Tuning a nanobody against a PepSY domain-containing protein from Elstera

The target, a PepSY domain-containing protein from Elstera, has this sequence: MLRFASAALALTLIAGGASAATLCKPAATPVSEDSVREMLTGKGYKDLKFGKDDGCMEAKGHNAAGKRVEIYIDPANGQIVKVKGE

The starting binder, a 116-residue nanobody, has this one: QVQLQESGGGLVQAGGSLRLSCAASGNISSINSMGWYRQAPGKEREFVAGIVGSVTFYADSVKGRFTISRDNAKNTVYLQMNSLKPEDTAVYYCAASDYRRGPFYWGQGTQVTVSS

Here is the predicted structure of the unmutated complex.
Amino acid sequence: MLRFASAALALTLIAGGASAATLCKPAATPVSEDSVREMLTGKGYKDLKFGKDDGCMEAKGHNAAGKRVEIYIDPANGQIVKVKGE
Amino acid sequence: QVQLQESGGGLVQAGGSLRLSCAASGNISSINSMGWYRQAPGKEREFVAGIVGSVTFYADSVKGRFTISRDNAKNTVYLQMNSLKPEDTAVYYCAASDYRRGPFYWGQGTQVTVSS
């Protein structure tokens, strides 16, 4: 009497955690806040306060028309990647 | 479409100088910024220098040695590289972007080799 023992192959589903992509990648040597301030001031932004958000350098302040803005800058290269409030 | 053409790479001894050029052509009125990146074998491409309006940005490793400048009449950006070190050996890429976050335009690259 020949019986094939079927070993049930347990498929372990490893759910990789969904990593939330940040808007910017952190930079090991970010560009200087002073250079970013100079660039933003030259574009007419004022009252700038700097922080970090979403992997980016974040500047909060006002545009030339006086509207409140939040500006996101790539810390690797000083590029503006997003502006909220304009 | 924007096309970027690098030139000025080559072989130089440590302590020497090179000047890279990048000429932009095509729909260049949309370009907001230009800059230089570099990639050594087995390494990730890294930022070197950039110019946005009249403001310049530099990686810490090149500050005081490299100078970026722009000639708007020629639509050309330059990278003056002084006091070169063997660690500066890489393919140097010109990059440009428009006034909003959009695709980066890249040149084909120019090899810089610094011998000790």

The site of interest on the target takes in a helical stretch from S35 to K43, loop residues including T29, V31, Y45, A76 through I80 and E86, and V83 on a strand. Residues are numbered sequentially along each chain, without an antibody numbering scheme. All structures and binding effects here are predictions from modelled interfaces, and none is measured. Each round changes the current lead, the best design so far. At first that is the starting nanobody, which the modelling cannot place on the target with confidence.

1. If we swap in P103I, does the binder hold onto the target any differently? Prediction: not really, it holds about as before. This CDR3 change trades proline's rigid ring for a branched hydrophobic side chain and frees the backbone. The isoleucine finds no consistent partner on the target, and the starting design remains the current lead.

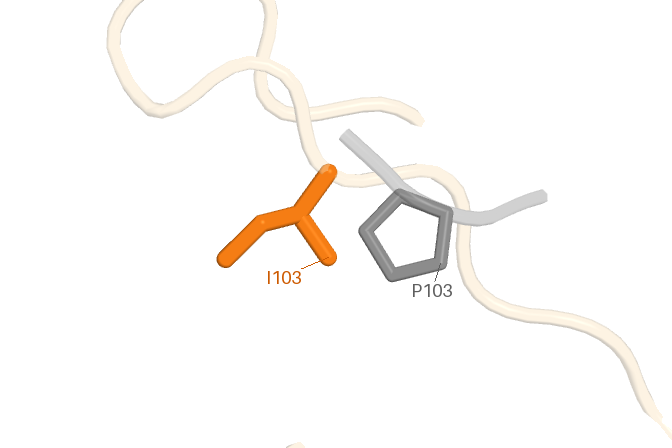
P103I, with no target residue near enough to draw; close-ups show the old side chain in gray, the new one in orange and target residues in blue. In every panel, a dashed line is a polar contact in that particular model; the text goes by what most predictions agree on, which may be fewer bonds.

2. Were the binder to carry F57L, how would it fare against the current lead? Prediction: likely worse. Leucine keeps this CDR2 position hydrophobic but gives up the broad, flat ring. Neither version has a reliable pose, so contacts cannot explain the difference. F57 stays.

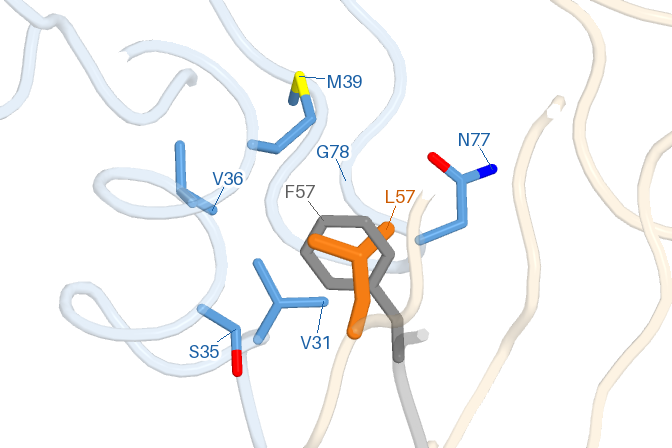
F57L beside target residues V31, S35, V36, M39, N77 and G78.

3. What does F104Y do to the strength of the complex? Prediction: nothing notable. The change adds a hydroxyl to an aromatic ring in CDR3, and the tyrosine rests against the target's Q79. A ring can lie comfortably along a glutamine side chain, but this contact brings no predicted advantage and the change is set aside.

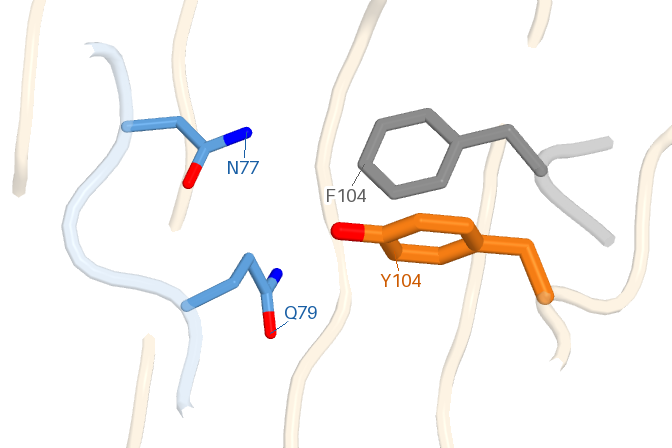
F104Y with the target's N77 and Q79.

4. Is V55L/F104R better, worse or the same as the current lead for binding? Prediction: worse. A small branched side chain in CDR2 grows longer, while the CDR3 ring becomes a flexible, positively charged arginine. With no dependable pose before or after, the cause is unclear and could lie with either change. Both are dropped.

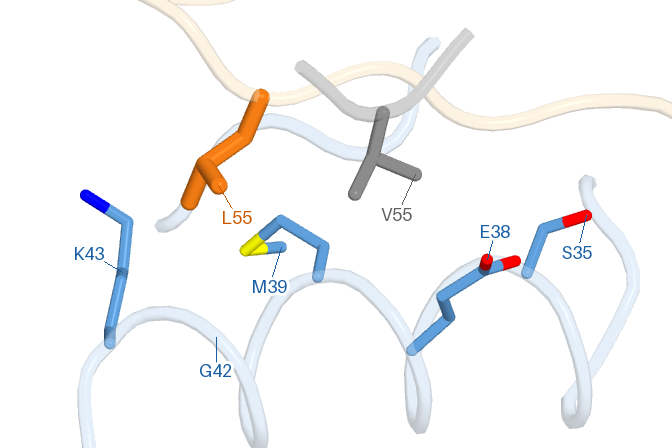
V55L near target residues S35, E38, M39, G42 and K43.

5. Is binding enhanced by T56D/F57H? Prediction: no, it is diminished. These neighbouring changes make CDR2 more polar, adding a negative charge and replacing the phenyl ring with a smaller, nitrogen-containing one. The binder still has no settled position, so there are no contacts to compare, and neither change is kept.

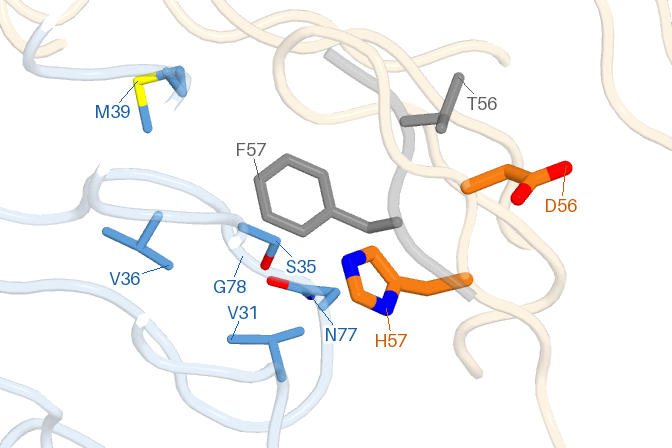
T56D and F57H with the target's V31, S35, V36, M39, N77 and G78.

6. If we swap in F57D, does the binder's grip change? Prediction: yes, it loses hold. Aspartate is short, charged and costly to bury, nearly the opposite of phenylalanine. The pose again remains uncertain, but with no second change involved, the predicted loss belongs to position 57.

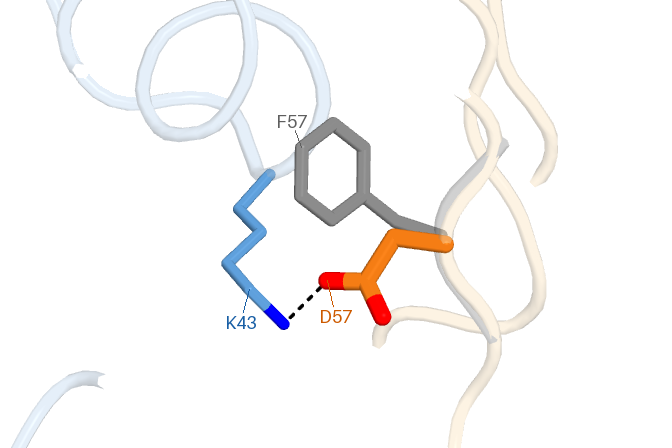
F57D and the target's K43.

7. How would a binder carrying F57A fare against the current lead? Prediction: likely worse. Alanine removes the ring without adding a charge, and it too leaves the binder without a reliable pose. Since leucine, aspartate and alanine all fall short, a reasonable inference is that this position needs a large hydrophobic ring. The starting design still leads.

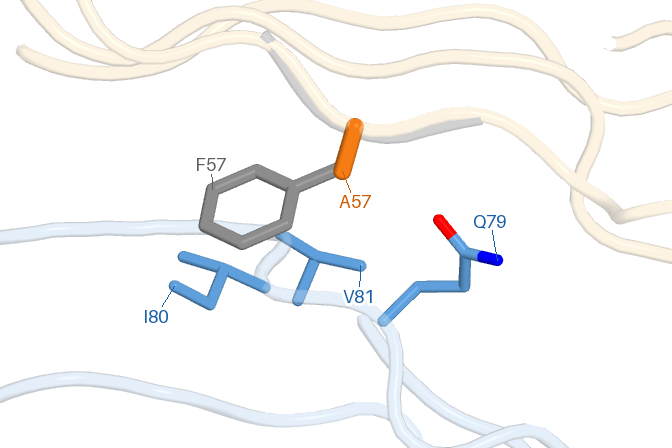
F57A with target residues Q79, I80 and V81.

8. What does V52D do to the strength of the complex? Prediction: it strengthens it greatly. Where the valine version had no trustworthy pose, the new CDR2 aspartate lies against the target's M39 and forms a salt bridge with its K43. Those two residues are one helical turn apart, so a short acidic side chain can touch the methionine while reaching the lysine's positive charge. That pairing plausibly helps fix the binder in one orientation. The V52D design becomes the current lead.

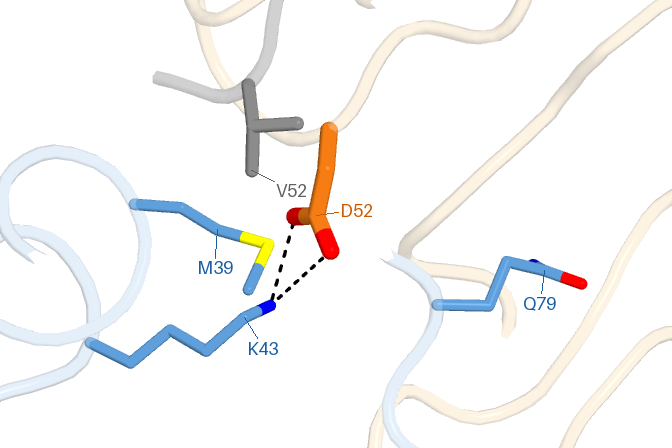
V52D with the target's M39, K43 and Q79.

9. Does V55M/R100W bind better, worse or the same as the current lead? Prediction: far worse. In the lead, the binder's V55 nestles against S35, E38 and M39 on the target helix, and its R100, in CDR3, makes a salt bridge with the target's E86 while touching V83. The variant can no longer be placed with confidence. Tryptophan cannot replace the charge pair, and methionine may be too long for the space beside the helix, though the two effects cannot be separated. Both changes are discarded.

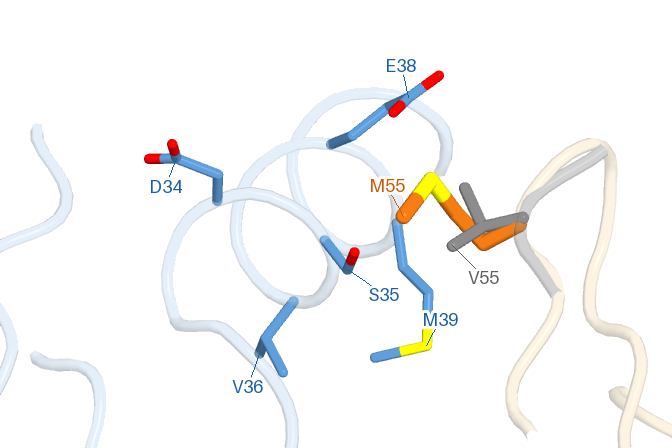
V55M against target residues D34, S35, V36, E38 and M39.

10. Is binding enhanced by S33I/G102D? Prediction: no, it is sharply diminished. The lead's S33, in CDR1, hydrogen bonds to the target's Q79, and its G102, in CDR3, makes a backbone-to-backbone hydrogen bond with the target's I80. After the changes, no reliable pose remains. Isoleucine lacks serine's hydroxyl, and aspartate adds charge and bulk where the two backbones meet. Either could be responsible, and the lead is unchanged.

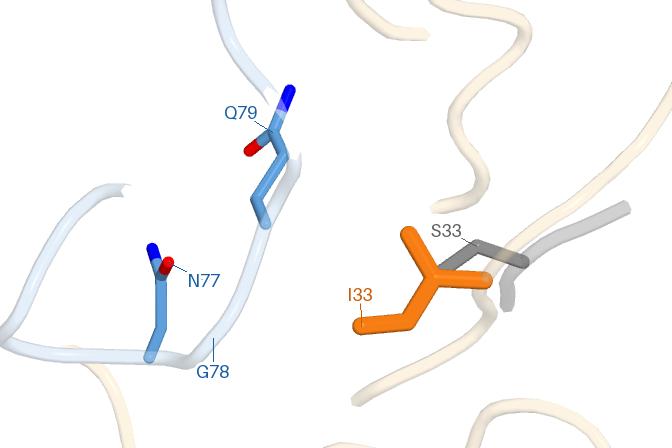
S33I beside the target's N77, G78 and Q79.

11. If we swap in F57H/R101Y, does the binder hold on any differently? Prediction: yes, it loses much of its hold. The lead's F57 fills a patch formed by the target's V31, S35, M39 and G78, whereas its R101, in CDR3, only grazes the target's I80. The variant has no settled pose. A polar histidine probably suits that largely nonpolar patch poorly, which fits the earlier results at 57, but R101Y may contribute too. Neither is kept.

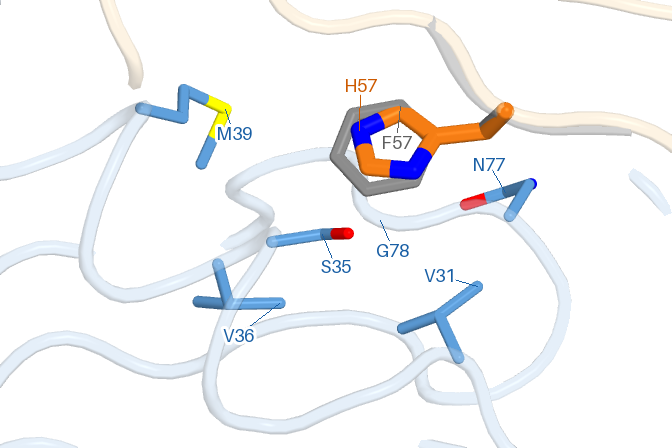
F57H among target residues V31, S35, V36, M39, N77 and G78.

12. Were the binder to carry S97L/Y99I, how would it compare with the current lead? Prediction: likely much worse. Both positions are in CDR3, where S97 hydrogen bonds to the target's Q79 and Y99 leans on the target's I80. The pair removes a polar side chain and an aromatic ring together, and the pose becomes uncertain. Either loss could matter, and V52D alone still leads.

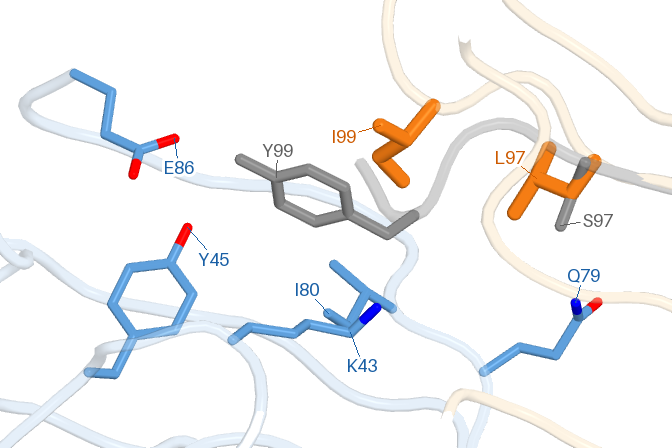
S97L and Y99I with the target's K43, Y45, Q79, I80 and E86.

13. What does N32S/P103I do to the strength of the complex? Prediction: it strengthens it. In CDR1, serine brushes the target's K43 just as asparagine did. In CDR3, the proline lay against the target's Q79, while isoleucine has no lasting contact. The binder shifts, bringing its F104 onto Q79 and losing the hydrogen bond from its S97 to the same residue. The benefit may come from this repositioning, as the new side chains' own contacts do not explain it. P103I was neutral in round 1, but on a different background, so neither change can be credited alone. Both join V52D in the current lead.

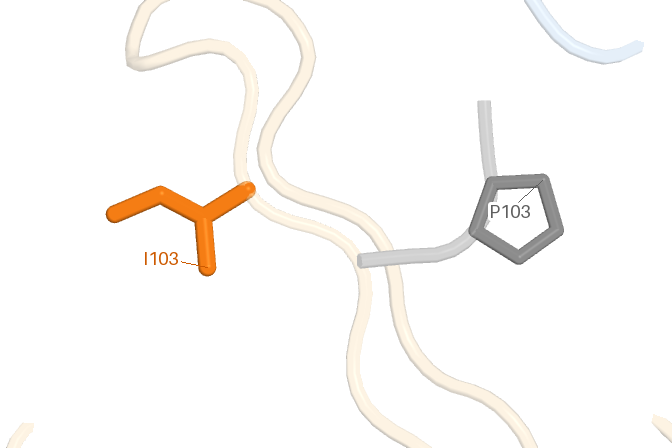
P103I, with no target residue close enough to be shown.

14. Is S30G/S97N better, worse or the same as the current lead for binding? Prediction: far better. Position 30, in CDR1, makes no regular target contact as serine or glycine. At 97, the serine only skimmed the target's Q79, but asparagine hydrogen bonds to both Q79 and the backbone of the target's I80. Its amide reaches farther and can donate and accept at once, a good match for a loop with exposed polar groups. Hydrogen bonds also appear from the binder's S33 to the target's Q79, and from the binder's Y99 to the target's Y45. The contacts point toward N97, although glycine may help CDR1 settle. Both changes are carried forward.

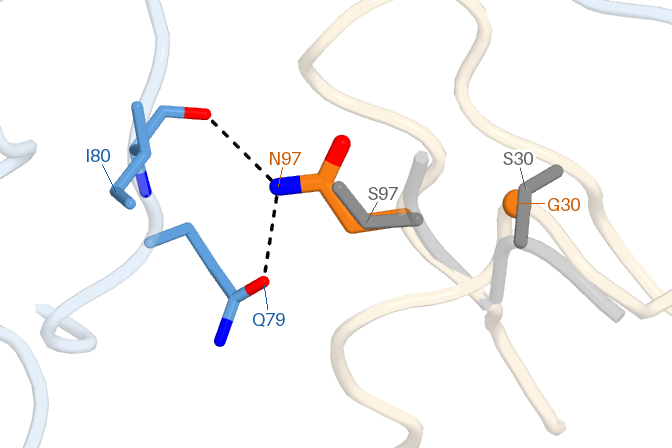
S30G and S97N, with the target's Q79 and I80.

15. Is binding enhanced by Y99F/G102P? Prediction: no, it is greatly diminished. The lead's Y99 sits against the target's K43, I80 and V83 and hydrogen bonds to its Y45. Phenylalanine keeps only the K43 and I80 contacts. Position 102 has no stable target contact either way in this pose, yet the damage spreads: the binder's S33 loses its bond to the target's Q79, and its N97 loses the bond to the I80 backbone. This suggests a distorted CDR3, perhaps from proline replacing flexible glycine. The pair is dropped.

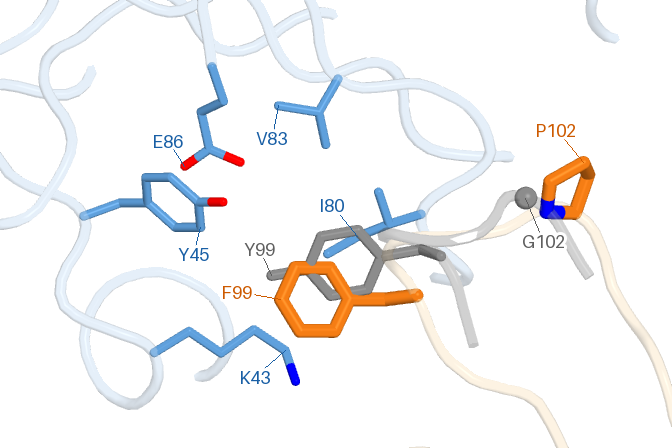
Y99F and G102P near target residues K43, Y45, I80, V83 and E86.

16. If we swap in S32E, does the binder hold the target any differently? Prediction: not really, it is about the same. Glutamate turns a glancing contact with the target's K43 into a salt bridge. That lysine already pairs with the binder's D52, so a second acid may add too little to offset the cost of shedding water. The lead keeps S32.

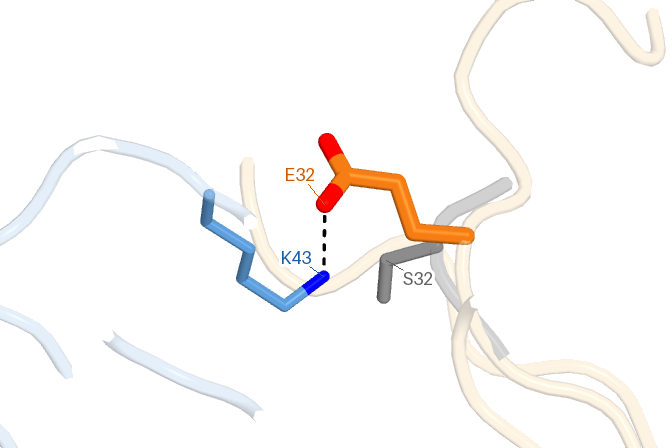
S32E and the target's K43.

17. How would a binder carrying Y99F/G102A fare against the current lead? Prediction: likely on par. Phenylalanine gives up the hydrogen bond to the target's Y45 but retains the packing against K43, I80 and V83, and alanine, like glycine, makes no sustained contact. The hydroxyl at 99 therefore looks dispensable. This design differs from the round 15 variant only at 102, which singles out proline as the source of that predicted loss. The lead stays as it is.

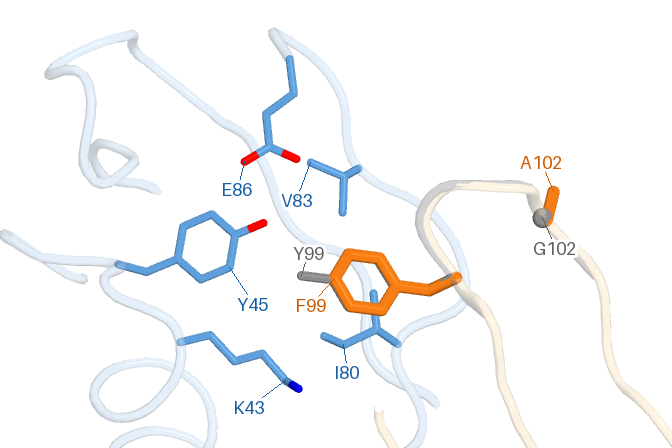
Y99F and G102A near target residues K43, Y45, I80, V83 and E86.

18. What does N97T/Y99L do to the strength of the complex? Prediction: it weakens it severely. The variant has no dependable pose. Threonine is probably too short to reproduce asparagine's bonds to the target's Q79 and I80, and leucine lacks the flat face that spans the target's K43, I80 and V83. The blame cannot be divided between them, and neither is kept.

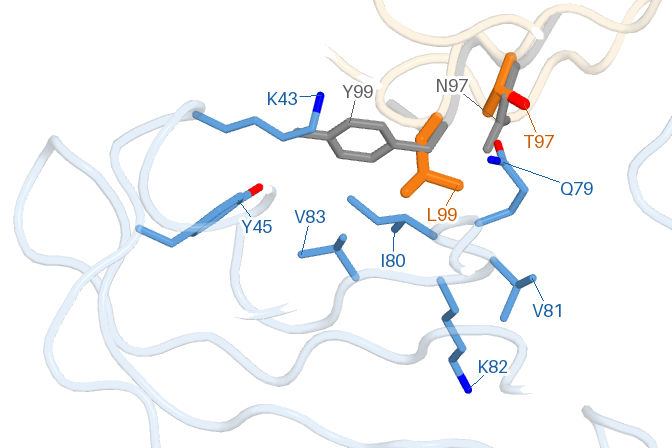
N97T and Y99L with the target's K43, Y45, Q79, I80 and V83.

The best design overall comes from round 14 and carries S30G/N32S/V52D/S97N/P103I. It has a confidently modelled interface and is predicted to bind far better than the start.

Its sequence is: QVQLQESGGGLVQAGGSLRLSCAASGNISGISSMGWYRQAPGKEREFVAGIDGSVTFYADSVKGRFTISRDNAKNTVYLQMNSLKPEDTAVYYCAANDYRRGIFYWGQGTQVTVSS

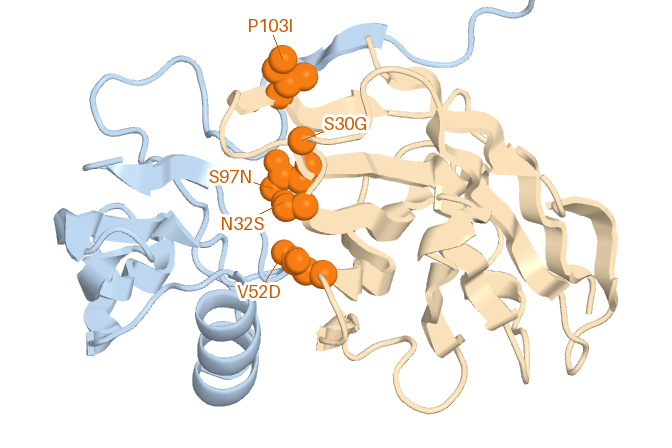
The whole final complex, with the target in pale blue, the binder in pale orange and side chains that differ from the start as orange spheres.

So what does this target want from a binder? Along its helix, the predictions favor a short acid at binder position 52, touching M39 and pairing with K43. This is the one change that brings a large predicted gain on its own. They also favor phenylalanine at 57, which in the final model covers the target's V31, S35, V36, M39, N77 and G78. A compact valine at 55 fits beside the helix, though larger residues were tried only alongside other changes.

Around the target's Q79 and I80, the predictions favor hydrogen-bonding side chains, with asparagine at binder position 97 and serine at 33, while the binder's F104 rests on Q79. Position 99 appears to need an aromatic ring, with or without a hydroxyl, and arginine at 100 supplies a positive partner for the target's E86. The binder's framework also takes part, although no round tests it: Y37 hydrogen bonds to the target's N77, F47 lies against the same residue, and D60 touches and hydrogen bonds to the target's T29.

The predictions argue against smaller or more polar residues at 57 and against proline at 102, where glycine or alanine is tolerated. Paired changes also counsel caution about replacing the polar residues at 33 and 97, or the charge at 100, with hydrophobic ones, and about losing the ring at 99. A second acid directed at the target's K43 forms a salt bridge but offers no predicted gain.